The surface this binder covers is mostly helical, with exposed hydrophobic side chains set among charged ones and a few loop residues alongside. It belongs to a toxin from Bacteroidota, and the sequence shown may be a single domain of that protein. The binder is a nanobody of 124 residues.

Target: MPTRHEVQRFLDDFFVKYRIFDILFIERKNPKNAETLLRLEISTAKRRQIIEAISTDDYVEGPLADTLYQCGDMWFFGRNYHNHELYIKISMGRVNSNVLCISFHEAERTMEYPFKKSL

Starting design: EVQLVESGGGLVKPGGSLRLSCAASGFTLSNRVMAWFRQAPGKEREFVSAILSEGETLYADSVKGRFTISRDNAKNSLYLQMNSLRAEDTAVYYCAAYRWDKKRRRGLNDDLYWGQGTLVTVSS

The predicted pose of the binder on its target:
């Protein structure tokens, strides 16, 4: 498991790359991401705002290797939105390209947040 | 006190090369996001290149393949090797260091320490 500092370094890199090259939202055959946006009435602008507010407190799991694209590790975060817990999977993406949001949907199980507790 | 001091600018003919340097003091640049920006007369400051905390390098499309960013942690310095220079590369080049403090992560310029700039002129 990474330290809080290691999660912060990932987020710093991710958000710099996001601001320069933008974020790509992966369309999956499973419609779970799209269904969440419709059900919770989350606009494209609001989705961006939720991701932009991610901090180390929101860390759930990762890094885990992306066996499908081989272009970056996957990092997993959770965010509360109007009493719905969102499962968010993001990646640095390919070199010199957009960052990725691979998952943005309601959590299907309780998530644990290693860094939310007071030390 | 944090300081970034650029050097290596000058006059060069089209097709030529220059190497810019940025000496950092008051902080260690290792494992930090470092970047180069440039500003041509009458234009907004624009992104040129960055090196991320884990070493990934980023380039604007206009300089990709011609410019190479690097850093030397032992000398606490950032470099930009500029090859195949064009008139359009004429600008003041700024070194920047990513700073994460109490300010929000809005706008890339708000999260950076800036150097004073070094002038690069590409002319026949």
């Amino acid at each position: 498991m990474p330290t809080r500092h290691e999660v912060q370094r990932f987020l710093d890199d991710f958000f710099v790359k996001y601001r320069i090259f933008d974020i790509l939202f992966i369309e999956r055959k499973n419609p779970k991401n799209a269904e969440t946006l419709l059900r919770l009435e989350i606009s494209t602008a609001k989705r961006r705002q939720i991701i932009e507010a991610i901090s180390t407190d929101d860390y759930v799991e990762g890094p885990l290797a992306d066996t499908l694209y081989q272009c970056g590790d996957m990092w997993f975060f959770g965010r509360n939105y109007h009493n719905h817990e969102l499962y968010i999977k993001i990646s640095m993406g390919r070199v010199n390209s957009n960052v990725l949001c691979i998952s943005f949907h309601e959590a299907e199980r309780t998530m644990e947040y290693p860094f939310k507790k007071s030390l | 006190e944090v300081q970034l001091v650029e050097s290596g600018g000058g006059l060069v003919k089209p097709g030529g090369s220059l190497r810019l340097s940025c000496a950092a003091s008051g902080f260690t640049l290792s494992n930090r996001v470092m970047a180069w920006f440039r500003q041509a007369p009458g234009k907004e400051r624009e992104f040129v290149s960055a090196i991320l905390s884990e070493g990934e390098t980023l380039y604007a499309d206009s300089v990709k393949g011609r410019f190479t960013i690097s850093r030397d942690n032992a000398k606490n310095s950032l470099y930009l090797q500029m090859n195949s220079l064009r008139a359009e590369d004429t600008a003041v080049y700024y070194c920047a260091a990513y700073r994460w403090d109490k300010k929000r992560r809005r706008g890339l310029n708000d999260d950076l320490y800036w150097g004073q700039g070094t002038l690069v002129t590409v002319s026949s």

Nothing here is measured: structures and effects on binding alike are computed predictions. Numbering runs sequentially along each chain and follows no antibody scheme.

In the starting model, the binder's CDR2 loop meets target R9, D13, V16, K17, F21 and N96, while CDR3 meets target F15, V16, R19 and I20. Binder V33 in CDR1 also rests on V16, and framework residue F47 on I20. Each candidate is made from the working design, the best so far, and compared with it. Replacements carry forward only where stated.

The first candidate pairs L52Y with S53D in CDR2. Binder L52 lies against target D13 and V16, and S53 hydrogen-bonds to D13 through both backbone and side chain. For this pair, the model expects binding to fall sharply. No reliable bound arrangement emerges. An aspartate may repel D13 and a tyrosine may crowd the helix, but the two effects cannot be separated here.

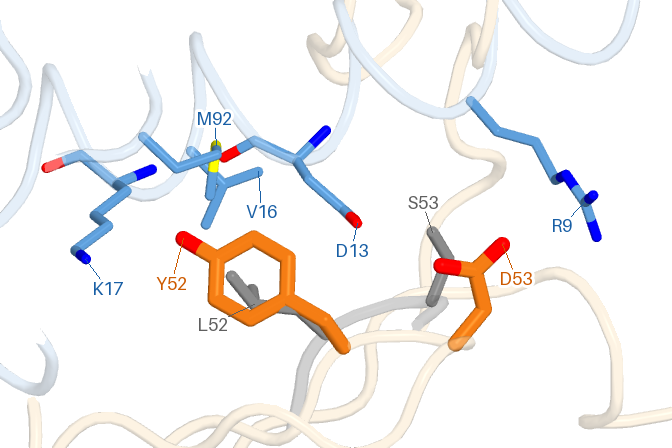
L52Y and S53D are laid onto the earlier pose near target D13 and V16, with old side chains gray, new ones orange and target residues blue. Throughout, dashed lines are the polar contacts of just the one model drawn; the text follows the consensus of the predictions, so the two can differ.

L52F alone puts an aromatic ring where the leucine meets target D13 and V16. This variant is predicted to bind far less tightly than the working design, and its placement is uncertain. Since phenylalanine is also hydrophobic, size or shape is the likely difficulty.

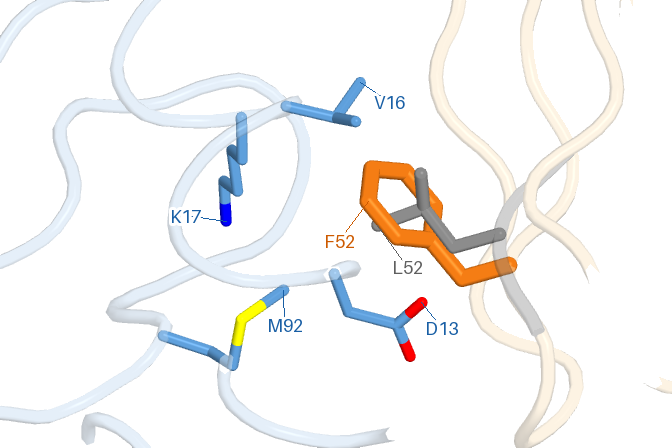
L52F is shown beside target D13, V16, K17 and M92.

The next candidate combines L52H with Y98R in CDR3, replacing two residues that both touch target V16. Judged against the working design, the pair confers greatly diminished predicted binding. The model cannot settle on a complex, perhaps because more polar side chains make a poor cover for the valine.

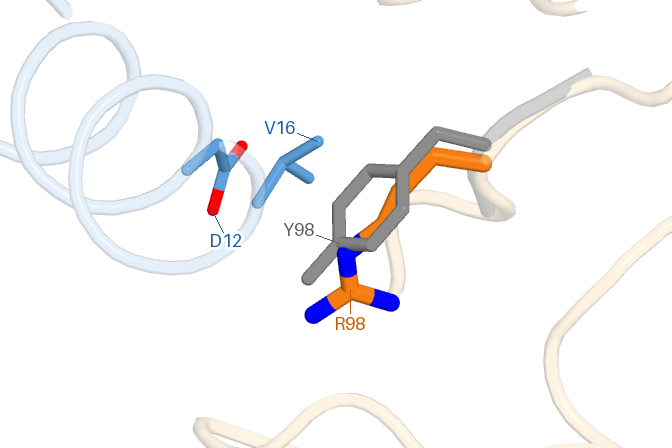
Y98R is laid onto the earlier pose beside target D12 and V16.

L52T comes with R105K. Besides the leucine on target D13 and V16, this changes a CDR3 arginine that lies against target F15 and hydrogen-bonds through its backbone to R19. Swap in both and the nanobody ends up a weaker binder in the model. No dependable contacts can be read, though either shorter side chain might give up some packing.

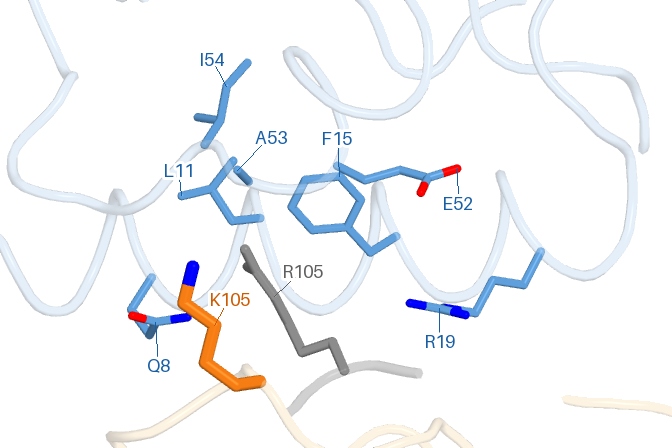
R105K is laid onto the earlier pose near target F15, R19 and E52.

L58Y replaces the CDR2 leucine that nestles against target K17 and F21. Per the model, it probably impairs recognition severely. The binder has no well-defined position, and one inference is that the site cannot accommodate a long, rigid ring.

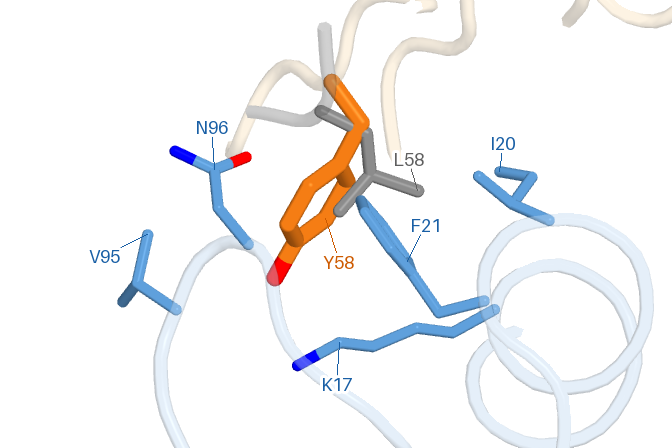
L58Y is shown with target K17, I20, F21 and N96.

L108T puts a small polar residue in CDR3 where leucine covers target V16 and I20. The model expects binding to hold, and the working design keeps its leucine. T108 only grazes target R19, while binder V33 gains contact with target D13. The leucine's packing appears dispensable, or else is compensated.

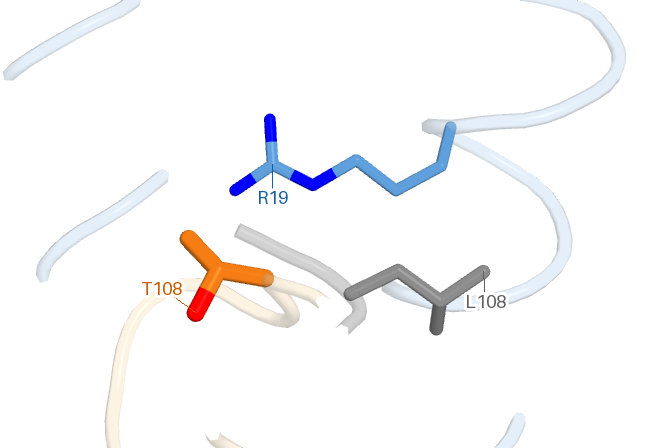
L108T is shown near target R19, with the old binder laid onto the new pose.

L52I moves the branch point of the side chain that meets target D13 and V16. The variant is predicted to bind less tightly than the working design, with no trustworthy pose. Isoleucine matches leucine in size and hydrophobicity, which suggests that shape itself matters.

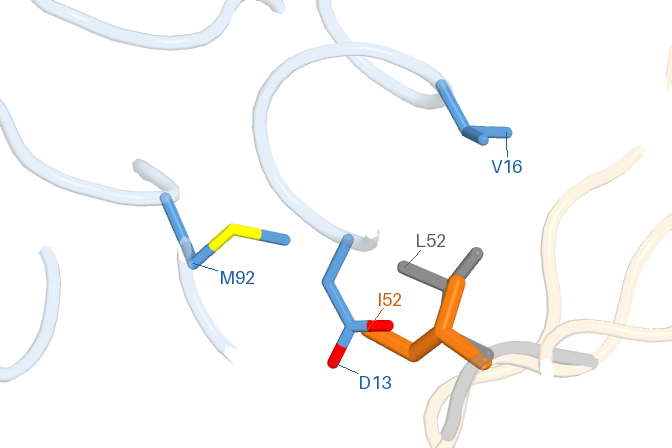
L52I is shown beside target D13, V16 and M92.

E54D shortens a CDR2 glutamate that forms a salt bridge with target R9 and a backbone hydrogen bond to D13. Against the working design, it confers diminished binding in the prediction. The bound geometry is unresolved. As the charge is unchanged, aspartate may place it less favorably or alter the loop's conformation.

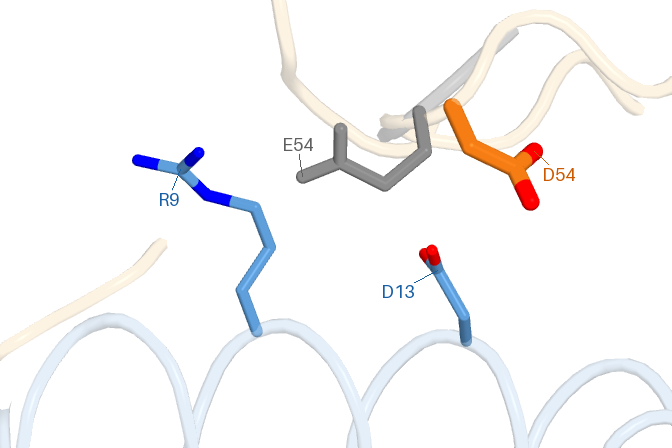
E54D is shown with target R9 and D13.

L52W and E56P change two CDR2 residues, the leucine on target D13 and V16 and a glutamate that lies along target K17 and pairs with its charge. With both swapped in, the nanobody is expected to be a much weaker binder. No convincing complex forms. Tryptophan's bulk, the missing charge and proline's backbone constraint could each contribute.

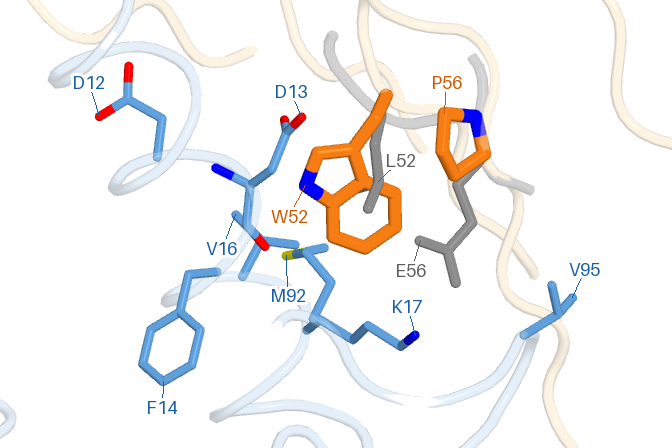
L52W and E56P are laid onto the earlier pose near target D13, V16 and K17.

L52R brings a positive charge to the leucine's place against target D13 and V16. Per the model, it probably impairs recognition greatly. The binder cannot be placed reliably, and any attraction to D13 seems insufficient to repay the loss of a compact hydrophobic contact.

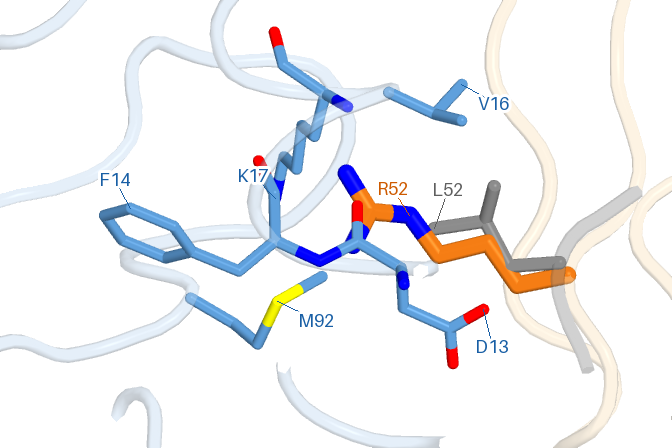
L52R is laid onto the earlier pose near target D13, V16 and K17.

L52H now appears alone, exchanging the leucine over target D13 and V16 for a polar ring. The model expects binding to fall steeply. Again no clear pose results, so histidine is damaging even without Y98R, plausibly because a flat ring fits this spot poorly.

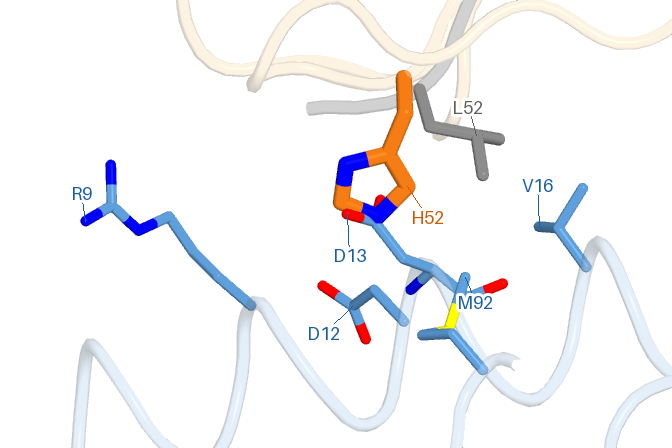
L52H is laid onto the earlier pose near target D12, D13 and V16.

N31S in CDR1 and W100T in CDR3 shrink two peripheral residues: N31 brushes target R9, and W100 skims target Q8 and D12. Judged against the working design, they confer greatly improved predicted binding, and both carry forward. S31 still brushes R9, and T100 makes no persistent contact. Binder V33 gains packing against target D13, while L52 loses its contact with V16. Removing the tryptophan may let the binder seat better, but the contacts do not explain so large a gain, and neither replacement can take sole credit.

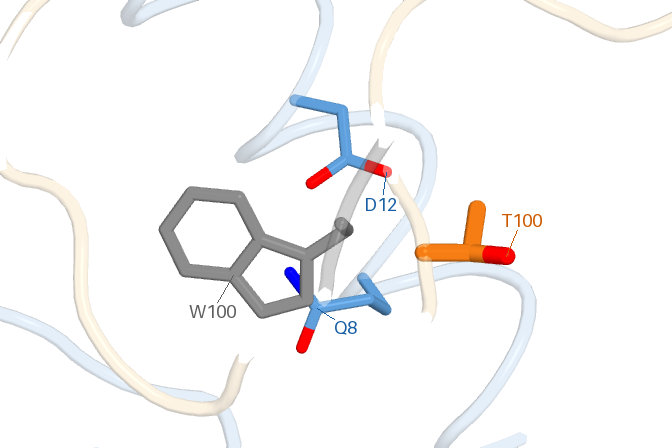
W100T is shown with target Q8 and D12.

E56Y is paired with R105M. In the working design, binder E56 forms a salt bridge with target K17, and R105 lies on target F15 while hydrogen-bonding to the backbone of target E52 and I54. Swap in the pair and the modelled binder ends up far weaker. Its position is indeterminate, possibly because neither new side chain can reproduce those polar interactions.

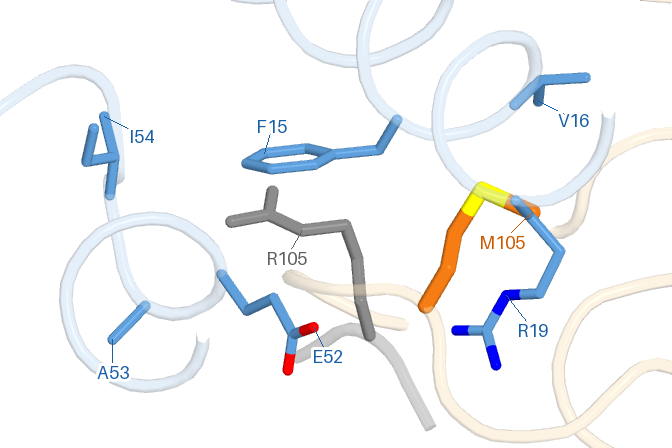
R105M is shown near target F15, R19, E52 and I54.

K102G removes a CDR3 side chain that has no lasting contact with the target. Per the model, it probably enhances recognition, and it joins the working design. G102 lightly touches target Q8, but the larger changes lie elsewhere. Binder R105 releases target F15 and the backbone of E52 and I54, R104 takes up F15 and the E52 backbone, and binder E56 gains packing against target K17. Glycine's flexibility may allow this exchange of arginines.

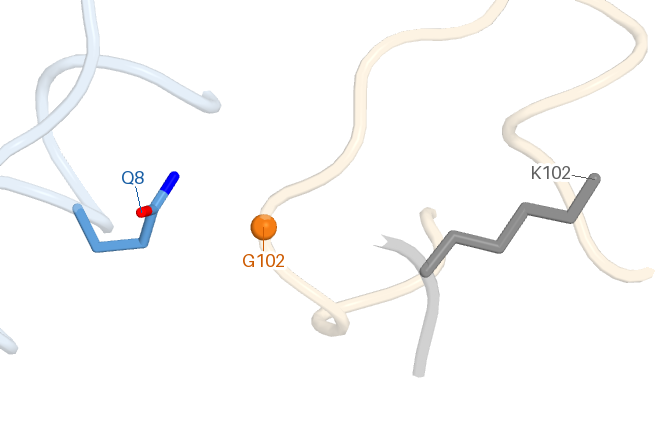
K102G is shown near target Q8, with the old binder laid onto the new pose.

L58R places a charge where leucine rests against target K17 and F21. For this replacement, the model expects a large fall in binding and offers no credible pose. Repulsion from K17 may contribute, though the tyrosine result suggests a broader preference for a compact nonpolar side chain.

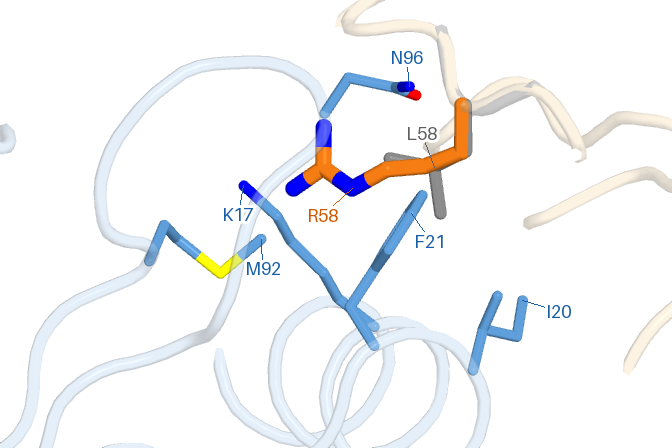
L58R is laid onto the earlier pose near target K17, I20 and F21.

R104K keeps the charge of the CDR3 arginine that now covers target F15 and hydrogen-bonds to the backbone of E52 and I54. The variant is computed to bind far less tightly than the working design. K104 finds no stable partner, binder Y98 loses target D12, and binder R105 and L108 lose their contacts with target R19. Arginine's flat guanidinium group, able to pack and donate hydrogen bonds at once, probably anchors the loop in a way lysine cannot.

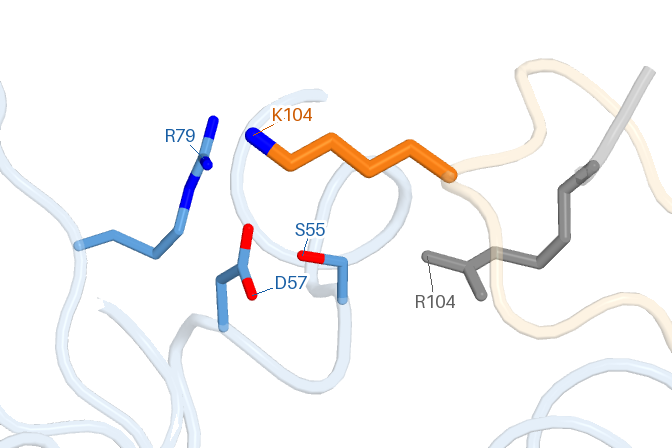
R104K is shown with target S55, D57 and R79, with the old binder laid onto the new pose.

E54S removes the acid that pairs with target R9, at a position whose backbone bonds to target D13. Judged against the working design, it confers improved predicted binding and is kept. S54 retains the backbone bond, while the salt bridge disappears and binder E56 loses its packing against target K17. These contacts do not explain the gain. A neutral residue may sit more comfortably near D13 than either acid, which would also fit the aspartate result.

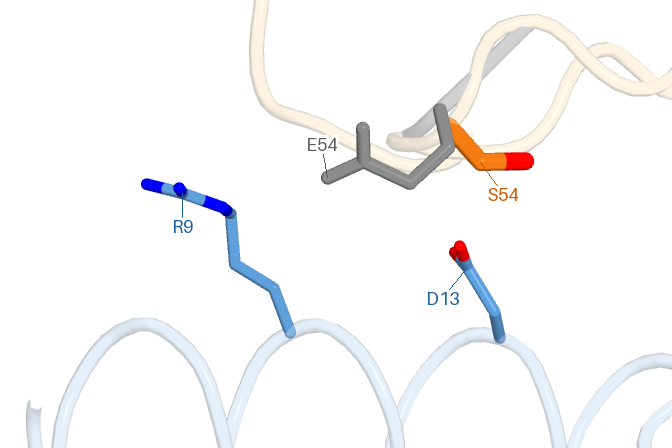
E54S is shown with target R9 and D13.

The best design of the series carries N31S, E54S, W100T and K102G. It ranks far above the start in predicted binding, and its interface is modelled with confidence.

Final design: EVQLVESGGGLVKPGGSLRLSCAASGFTLSSRVMAWFRQAPGKEREFVSAILSSGETLYADSVKGRFTISRDNAKNSLYLQMNSLRAEDTAVYYCAAYRTDGKRRRGLNDDLYWGQGTLVTVSS

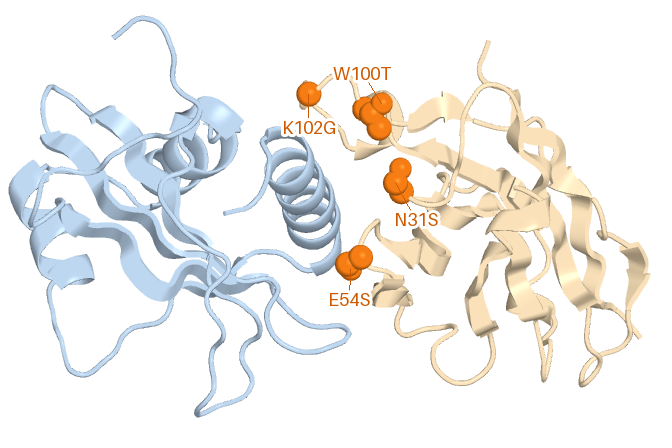
The final complex is shown with the target pale blue, the binder pale orange and side chains that differ from the start as orange spheres.

Against this target, the predictions favor a closely fitted CDR2. Binder position 52 prefers leucine against target D13 and V16, even over isoleucine, and position 58 prefers leucine against K17 and F21. Aromatic rings and arginine are disfavored at both. Binder S53 and S54 hydrogen-bond to target D13, with serine preferred to either acid at 54. Binder E56 pairs with target K17, although neither it nor S53 is tested alone. Binder V33, F47 and Y98 complete the packing around target V16 and I20, and the backbone of Y59 bonds to target N96.

In CDR3, the predictions favor arginine over lysine at 104, where it engages target F15 and the backbone of E52 and I54. Target R19 is held by the backbone of binder R105, a salt bridge from D111 and packing from L108, a position that tolerates threonine in the starting design. At the margins, the favored side chains are small: glycine at 102 and, as a pair, serine at 31 with threonine at 100.